Substitutions in a minibinder against a DUF6973 domain-containing protein

Target, a DUF6973 domain-containing protein from Flavobacteriaceae: MVIPTIIATKNCIRISDHYFPNLHHLNNSSNAFRHALWNILLTKEAYQWNKDFNEALQWAKTITDWHEEFSPNKPLERAMDLHNNAYGRTFVHKMFKRNNIIETDSEKLAKELLPFLTTSKKVSNLNELRTLKNQLVHLI

Starting binder, 64 residues: SLSESERREARLALLAMALMAVIQGWFGGGSDRDEDETPEERRRRRRRMLEILDVLEEEAEEVE

Predicted structure:
Amino acid sequence: MVIPTIIATKNCIRISDHYFPNLHHLNNSSNAFRHALWNILLTKEAYQWNKDFNEALQWAKTITDWHEEFSPNKPLERAMDLHNNAYGRTFVHKMFKRNNIIETDSEKLAKELLPFLTTSKKVSNLNELRTLKNQLVHLI
Amino acid sequence: SLSESERREARLALLAMALMAVIQGWFGGGSDRDEDETPEERRRRRRRMLEILDVLEEEAEEVE
């Protein structure tokens, strides 16, 4: 799983940096994009590696949960990042459920994700965050 | 002496550690909005990260 993880991370960095200048005025929305996209790409690359979709989802969760565990973030920031991570996994899970296919073009996946930033919800506490489903979130 | 399997496992562990360090530097090194980084400095940092990841990918392909 090392190679799929490297490829997903490289593509996440490259694509997110491409869109950041266009999203600078949307504080924290770019962070939501990065976290969701990273999970989408981790799942896609792991699936292409061994063709086991459930294992690919679990791998993305394992890597991104590990990252959040060791990040020096405040509780709300960590919960937001975990929420947006889960959104990315749900996004690609829905894609797979439709026809057992995951889009293989990382840039096309990013373009499909990008419109959902405009519906990202601002949250200010854990209780608000816990009520939101199937939606990106940000703090501003 | 170390077996071939033990040497392969040690190389994979080092590659995983290096990959996690790159991830922490990008995701955990502060947001791009909190830094006084110029656009040029940001492009250079991104380029270095991608170069490191390219090296890690090549090393991983030799092990895997």

The site was largely helical. The binder's first helix laid Leu19, Met20, Ile23, Trp26 and Phe27 across a mostly nonpolar surface that included target Ile6, Ile13, Trp38, Trp66 and His67. Its third helix ran alongside target Ile3 through Asp17, forming salt bridges with target Lys10 and Asp17. All structures and outcomes were computed by a predictive model, and none was measured in an assay. Substituted positions always belong to the binder.

(1) Isoleucine in place of Leu12, with phenylalanine in place of both Leu50 and Glu57, yielded a binder predicted to grip the target less firmly than the starting design. In the third helix, Leu50 had rested on target Lys10 and Ile13, and Glu57 had paired with that lysine. The variant could not be placed reliably, so loss of the charge pair was only one possible cause.

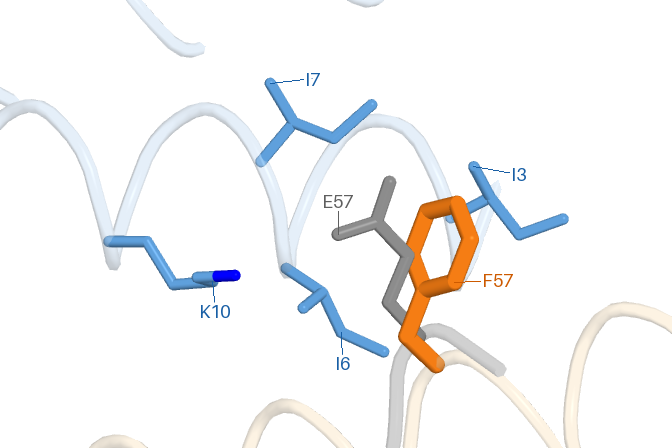
Phenylalanine in place of Glu57 near target Ile6, Ile7 and Lys10, with the old side chain gray, the new one orange and target residues blue. Here and below, any dashes link polar atoms that lie close in one sampled model; a bond that most other predictions lack is treated as absent in the text.

(2) Our model estimated that lysine in place of Leu19, with aspartate in place of Glu61, diminished binding. Leu19 had covered target Thr5 and Ile6, whereas Glu61 only grazed target Ile3. No dependable pose emerged, but a charge on the patch beneath Leu19 seemed the likelier problem.

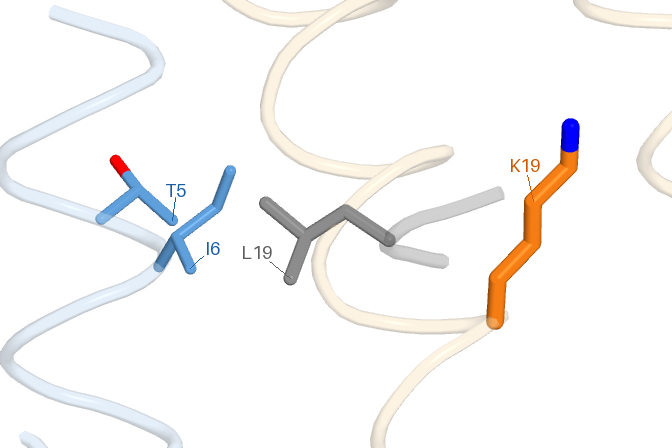
Lysine in place of Leu19, beside target Thr5 and Ile6.

(3) Arginine in place of Ser31 seemed inconsequential for predicted binding. This second-helix serine had no stable partner, and arginine only brushed target Asn73 and Glu77, apparently too loosely to matter. Binder Leu50 gained contact with target Arg14, but the variant was not kept.

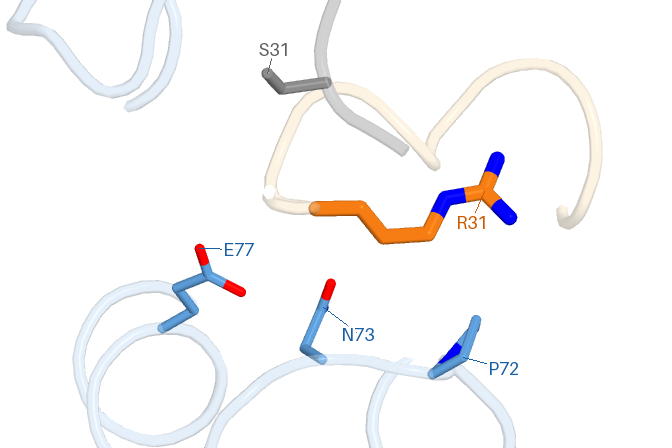
Overlay of arginine in place of Ser31, near target Pro72, Asn73 and Glu77.

(4) Incorporating phenylalanine in place of Leu19 and serine in place of Trp26 was predicted to reduce affinity. Trp26 had spanned target Cys12, Ile13, Ser16 and Arg34, a surface too broad for serine. Phenylalanine might also have crowded target Thr5 and Ile6, although the pose was too uncertain to tell.

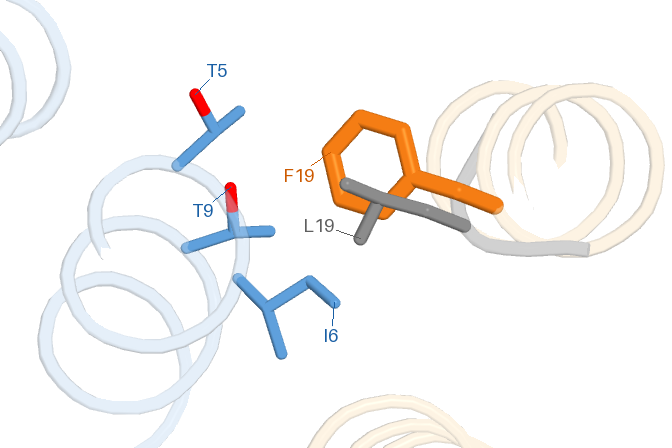
Phenylalanine in place of Leu19, near target Thr5, Ile6 and Thr9.

(5) With leucine in place of Ile23 and alanine in place of Glu64, modelled binding went down. Ile23 had sat against target Trp38 and His67, and the terminal Glu64 against target Ile3. The variant had no clear placement; altered branching at position 23 or the shortened terminal side chain could have been responsible.

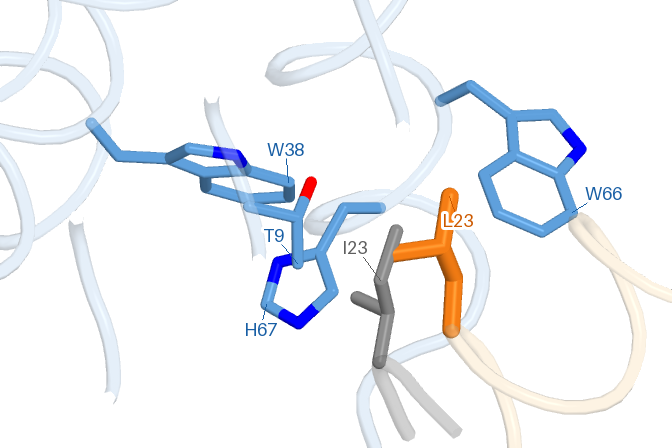
Leucine in place of Ile23, near target Trp38, Trp66 and His67.

(6) Serine in place of Leu53 was, by prediction, likely detrimental to binding. From the third helix, Leu53 had nestled among target Ile6, Thr9 and Lys10. This single change left the pose uncertain, suggesting that a small polar side chain could not replace leucine's nonpolar bulk.

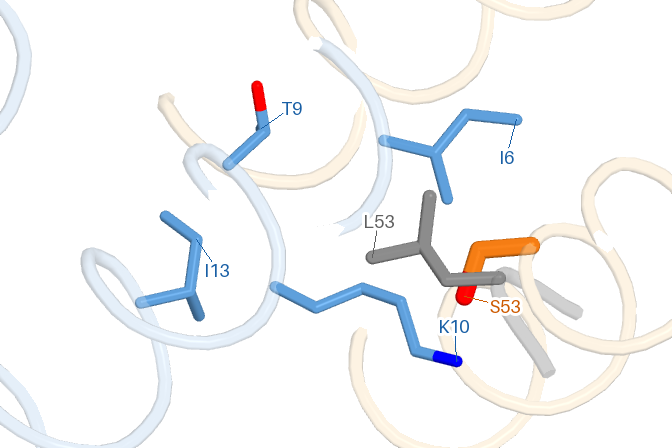
Serine in place of Leu53, near target Ile6, Thr9 and Lys10.

(7) Leucine in place of Ala60 yielded a binder expected to hold the target less firmly. Ala60, late in the third helix, had lain against target Ile3. Leucine may have been too large for that space, though no reliable pose confirmed a clash.

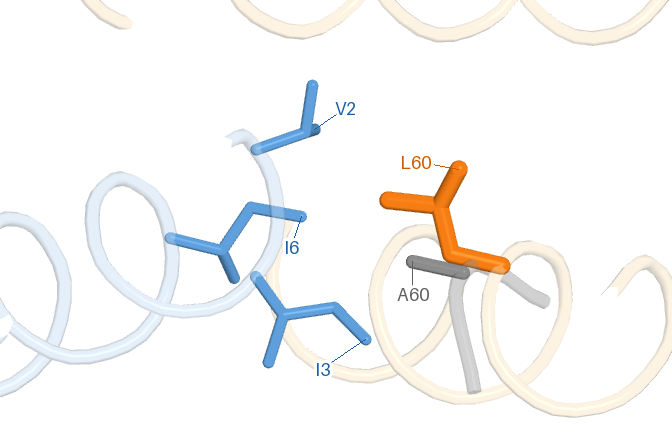
Leucine in place of Ala60, near target Val2, Ile3 and Ile6.

(8) The model estimated that tryptophan in place of Ile23, with valine in place of Leu50, weakened binding. It found no convincing arrangement. Tryptophan could have overfilled the space at target Trp38 and His67, while valine could have fallen short of target Lys10 and Ile13. The starting design remained the best so far.

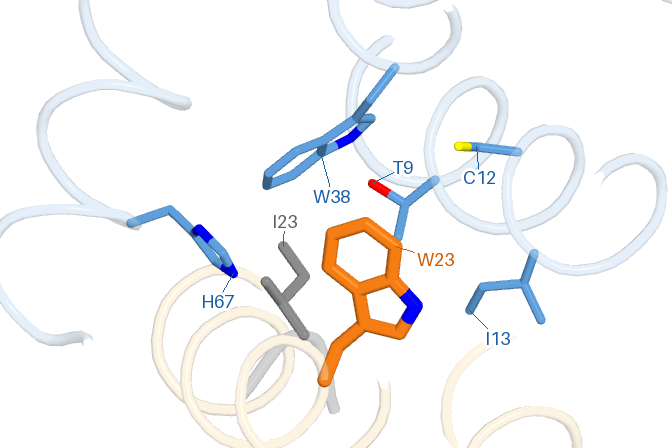
Tryptophan in place of Ile23, near target Cys12, Trp38 and His67.

(9) Valine in place of Arg46 appeared favorable to predicted binding and was carried forward. This third-helix position lost its salt bridge to target Asp17 but still touched that residue. Elsewhere, binder Trp26 gained a backbone hydrogen bond with target Arg34, binder Phe27 reached target Cys12, and binder Arg42 hydrogen-bonded to the backbone of target Pro21. The shorter side chain may have let the binder settle more closely.

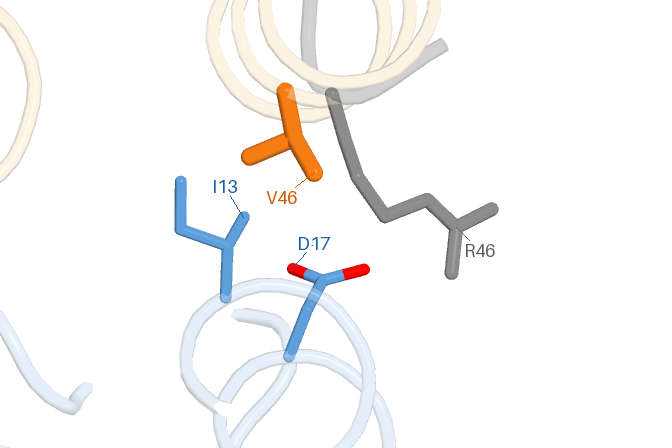
Valine in place of Arg46, beside target Ile13 and Asp17.

(10) Incorporating phenylalanine in place of Met20, arginine in place of Ser31 and glutamate in place of Asp34 was predicted to boost affinity, and all three were kept. Met20 by then lacked a steady contact, whereas Phe20 met the rings of target Trp66 and Phe70. In the second helix, Arg31 formed salt bridges with target Glu77 and Asp81, despite lying near the positive target Arg34. Position 34 exchanged contact with target Leu26 for a salt bridge to that arginine, perhaps easing the repulsion. No single substitution could be credited.

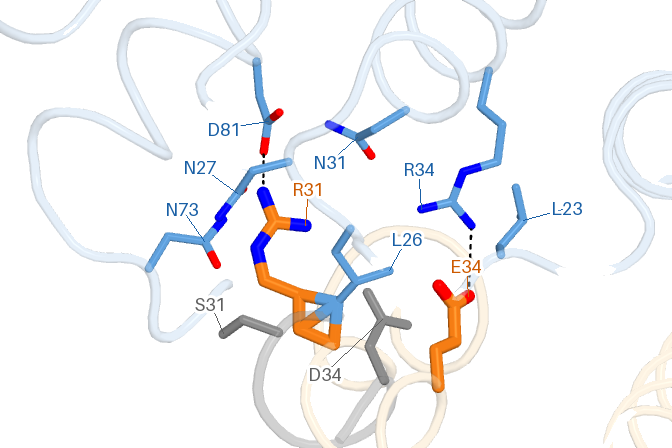
Arginine in place of Ser31 and glutamate in place of Asp34, near target Leu26, Arg34 and Asp81.

(11) With methionine in place of Phe20, phenylalanine in place of Trp26 and serine in place of Arg31, computed binding fell. Met20 touched target His67 instead of Trp66 and Phe70, and Ser31 lost the salt bridges. Phe26 still covered target Ile13 and Arg34, but without the backbone hydrogen bond. Any of these losses could have contributed.

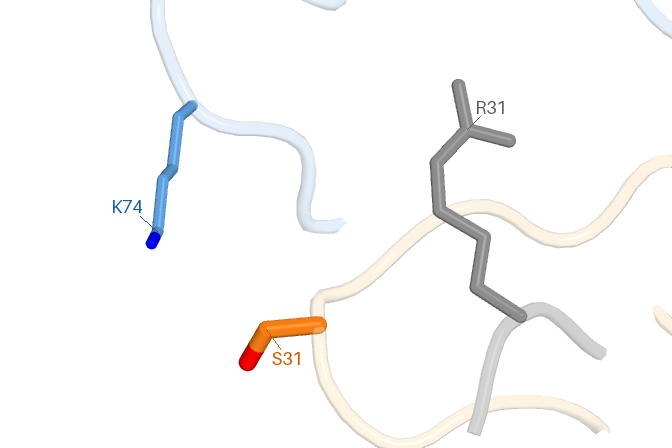
Overlay of serine in place of Arg31, with target Lys74.

(12) Proline in place of Leu12, tyrosine in place of Phe27 and phenylalanine in place of Leu56 together seemed strongly unfavorable to predicted binding. Neither leucine had contributed much contact, but Phe27 had fitted among target Cys12, Arg34, Trp38 and His67. The pose was unresolved. Proline may have disrupted the first helix, or the added hydroxyl may have suited that pocket poorly.

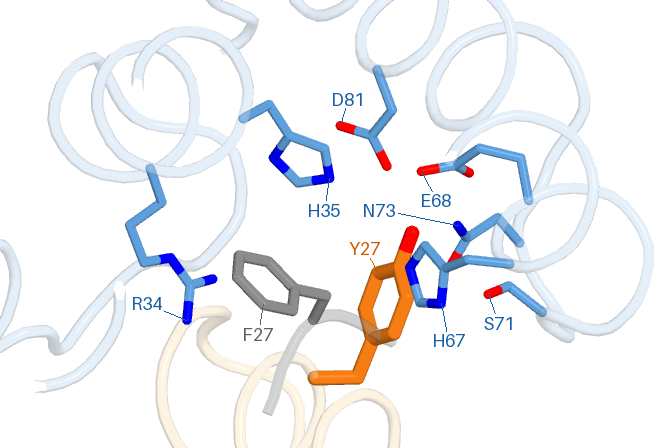
Overlay of tyrosine in place of Phe27, near target Arg34, His35 and His67.

(13) Introducing phenylalanine in place of Arg31 and glutamate in place of Leu53 was expected to reduce affinity sharply. Phenylalanine could not retain the salt bridges to target Glu77 and Asp81, and glutamate put a charge where leucine had met target Ile6. Although no trustworthy pose resulted, the outcome agreed with the nonpolar preference at position 53 inferred from variant 6.

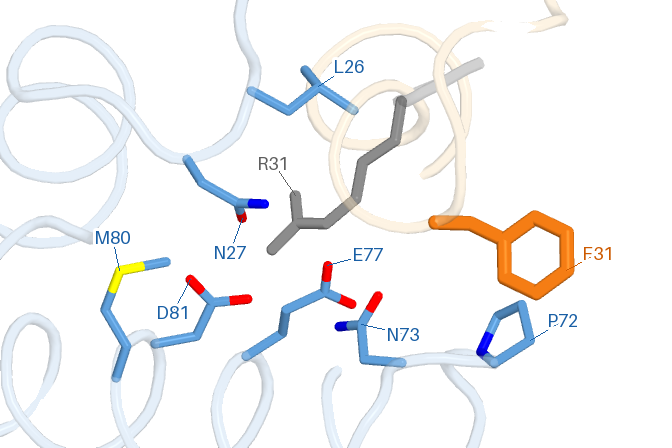
Overlay of phenylalanine in place of Arg31, near target Glu77, Met80 and Asp81.

(14) Serine in place of Phe20, with tyrosine in place of both Trp26 and Gly28, was predicted to be highly detrimental to binding. Ser20 lost hold of target Trp66 and Phe70, and binder Gln24 parted from target His67. Tyr26 stayed on target Ile13 and Arg34 and reached target His25, while Tyr28, in a loop, met target His67, Glu68, Ser71 and Asn73. The added contacts apparently did not offset the lost aromatic packing or the loss of a flexible glycine.

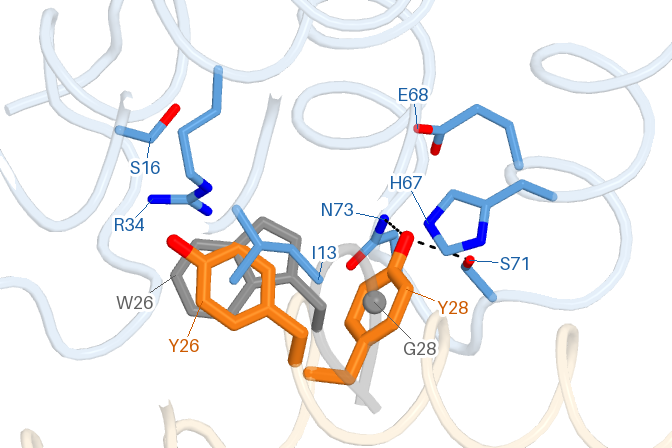
Tyrosine in place of both Trp26 and Gly28, near target Ile13, Arg34, His67 and Glu68.

(15) Glutamate in place of Asp32, aspartate in place of Glu34 and proline in place of Leu56 yielded a binder modelled to grip far less firmly. Asp32 and Leu56 had only skimmed the target, while Glu34 had paired with target Arg34. The model could not position the variant with confidence. Proline plausibly distorted the third helix, and the shorter Asp34 may have lost the salt bridge.

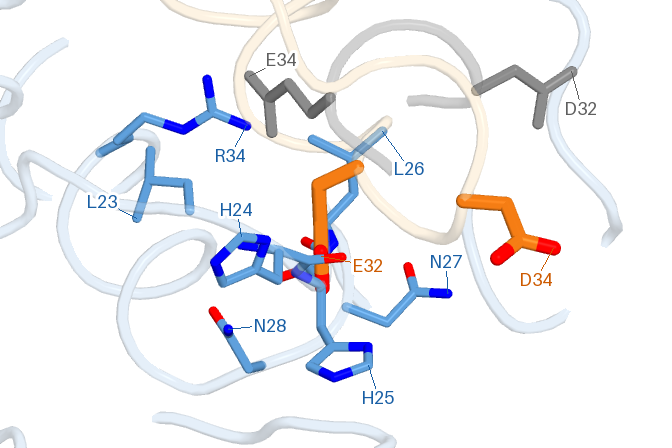
Overlay of aspartate in place of Glu34 and glutamate in place of Asp32, near target Leu26 and Arg34.

(16) Our model estimated that tyrosine in place of Trp26, with glutamine in place of Gly30, boosted binding, making this the best design so far. Tyr26 preserved the packing on target Ile13 and Arg34, though not the backbone hydrogen bond. Where glycine had no lasting contact, Gln30 leaned on target Leu26 and hydrogen-bonded to target Arg34. Glutamine may also have steadied the second helix, but neither substitution was tested alone.

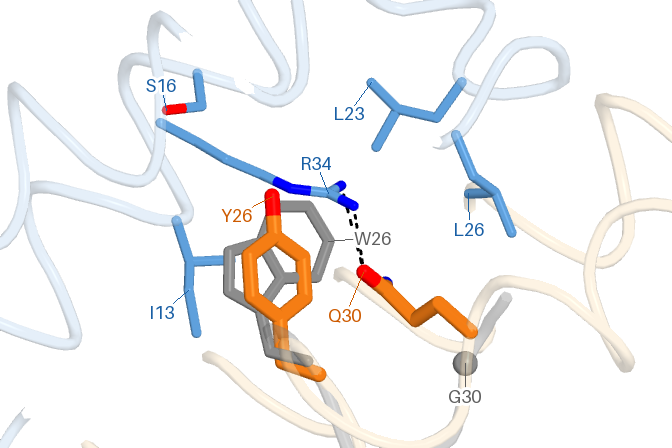
Tyrosine in place of Trp26 and glutamine in place of Gly30, near target Ile13, Leu26 and Arg34.

(17) Methionine in place of both Gln30 and Arg31, with glycine in place of Glu57, seemed unfavorable to computed binding. The methionines scarcely engaged the target, giving up hydrogen bonds to target Asn27, Arg34 and Asn73 and salt bridges to target Glu77 and Asp81. Gly57 lost the bridge to target Lys10. These polar sites probably needed polar partners.

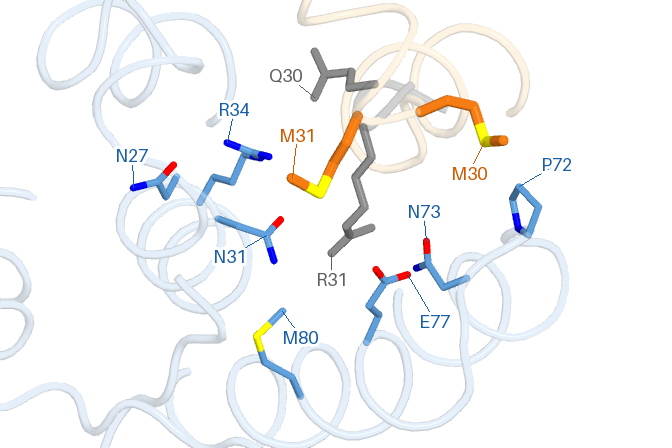
Methionine in place of both Gln30 and Arg31, near target Asn27, Arg34, Asn73 and Glu77.

(18) Incorporating isoleucine in place of Leu15, alanine in place of Met17 and tyrosine in place of Arg31 raised predicted affinity, and all three were retained. Tyr31 lay against target Asn27, Asn73, Glu77, Met80 and Asp81, trading salt bridges for hydrogen bonds to target Asn31 and Asp81. In the first helix, Ile15 gained only glancing contact with target Val2 and Ile6, and position 17 stayed off the interface, although indirect effects were possible.

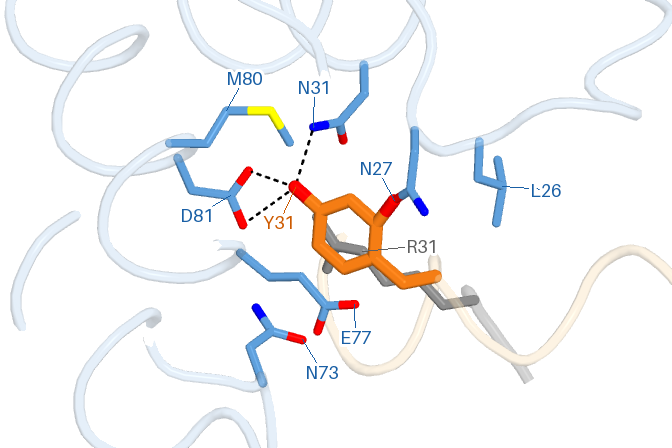
Tyrosine in place of Arg31, near target Asn27, Asn31, Met80 and Asp81.

(19) With arginine in place of Tyr31 and lysine in place of Glu61, modelled binding stayed about flat, and neither was adopted. Arg31 regained hydrogen bonds to target Asn27 and Asn73 and a salt bridge to target Asp81. Lys61, like glutamate, hardly reached target Ile3. Arginine and tyrosine thus seemed comparable here, which cautioned against crediting tyrosine alone for variant 18.

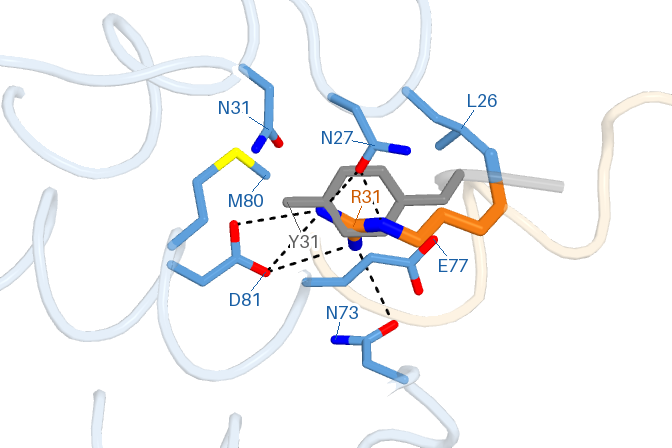
Arginine in place of Tyr31, near target Asn27, Asn73, Glu77 and Asp81.

Variant 18 was the best overall, with a confidently modelled interface and far better predicted binding than the start. Its sequence was: SLSESERREARLALIAAALFAVIQGYFGGQYDREEDETPEERRRRVRRMLEILDVLEEEAEEVE

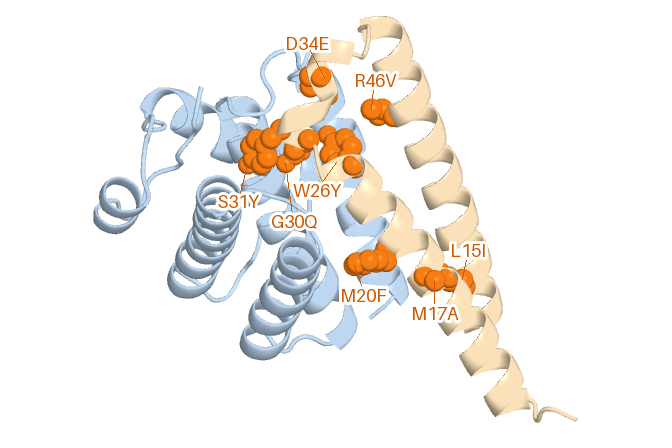
The final complex, with the target pale blue, the binder pale orange and side chains that differ from the start as orange spheres.

The predictions favored a nonpolar face on the binder's first helix: Leu19 on target Thr5 and Ile6, Phe20 on target Trp66 and Phe70, Ile23 and Phe27 on target Trp38 and His67, and tyrosine or tryptophan at position 26 on target Ile13 and Arg34. In the second helix they favored side chains capable of polar bonds: glutamine at 30, glutamate at 34, and tyrosine or arginine at 31, facing target Glu77 and Asp81. The third helix did best with compact Val46 and Ala60, nonpolar Leu50 and Leu53, and acidic Asp54 and Glu57 around target Lys10.

Designs fared worse in the model when they placed charged or small polar residues on the nonpolar face, added bulk at positions 23 or 60, stripped out several polar contacts, or put proline in a helix. Because most substitutions came in groups, the predicted preferences at positions 46, 53 and 60 had the most direct support.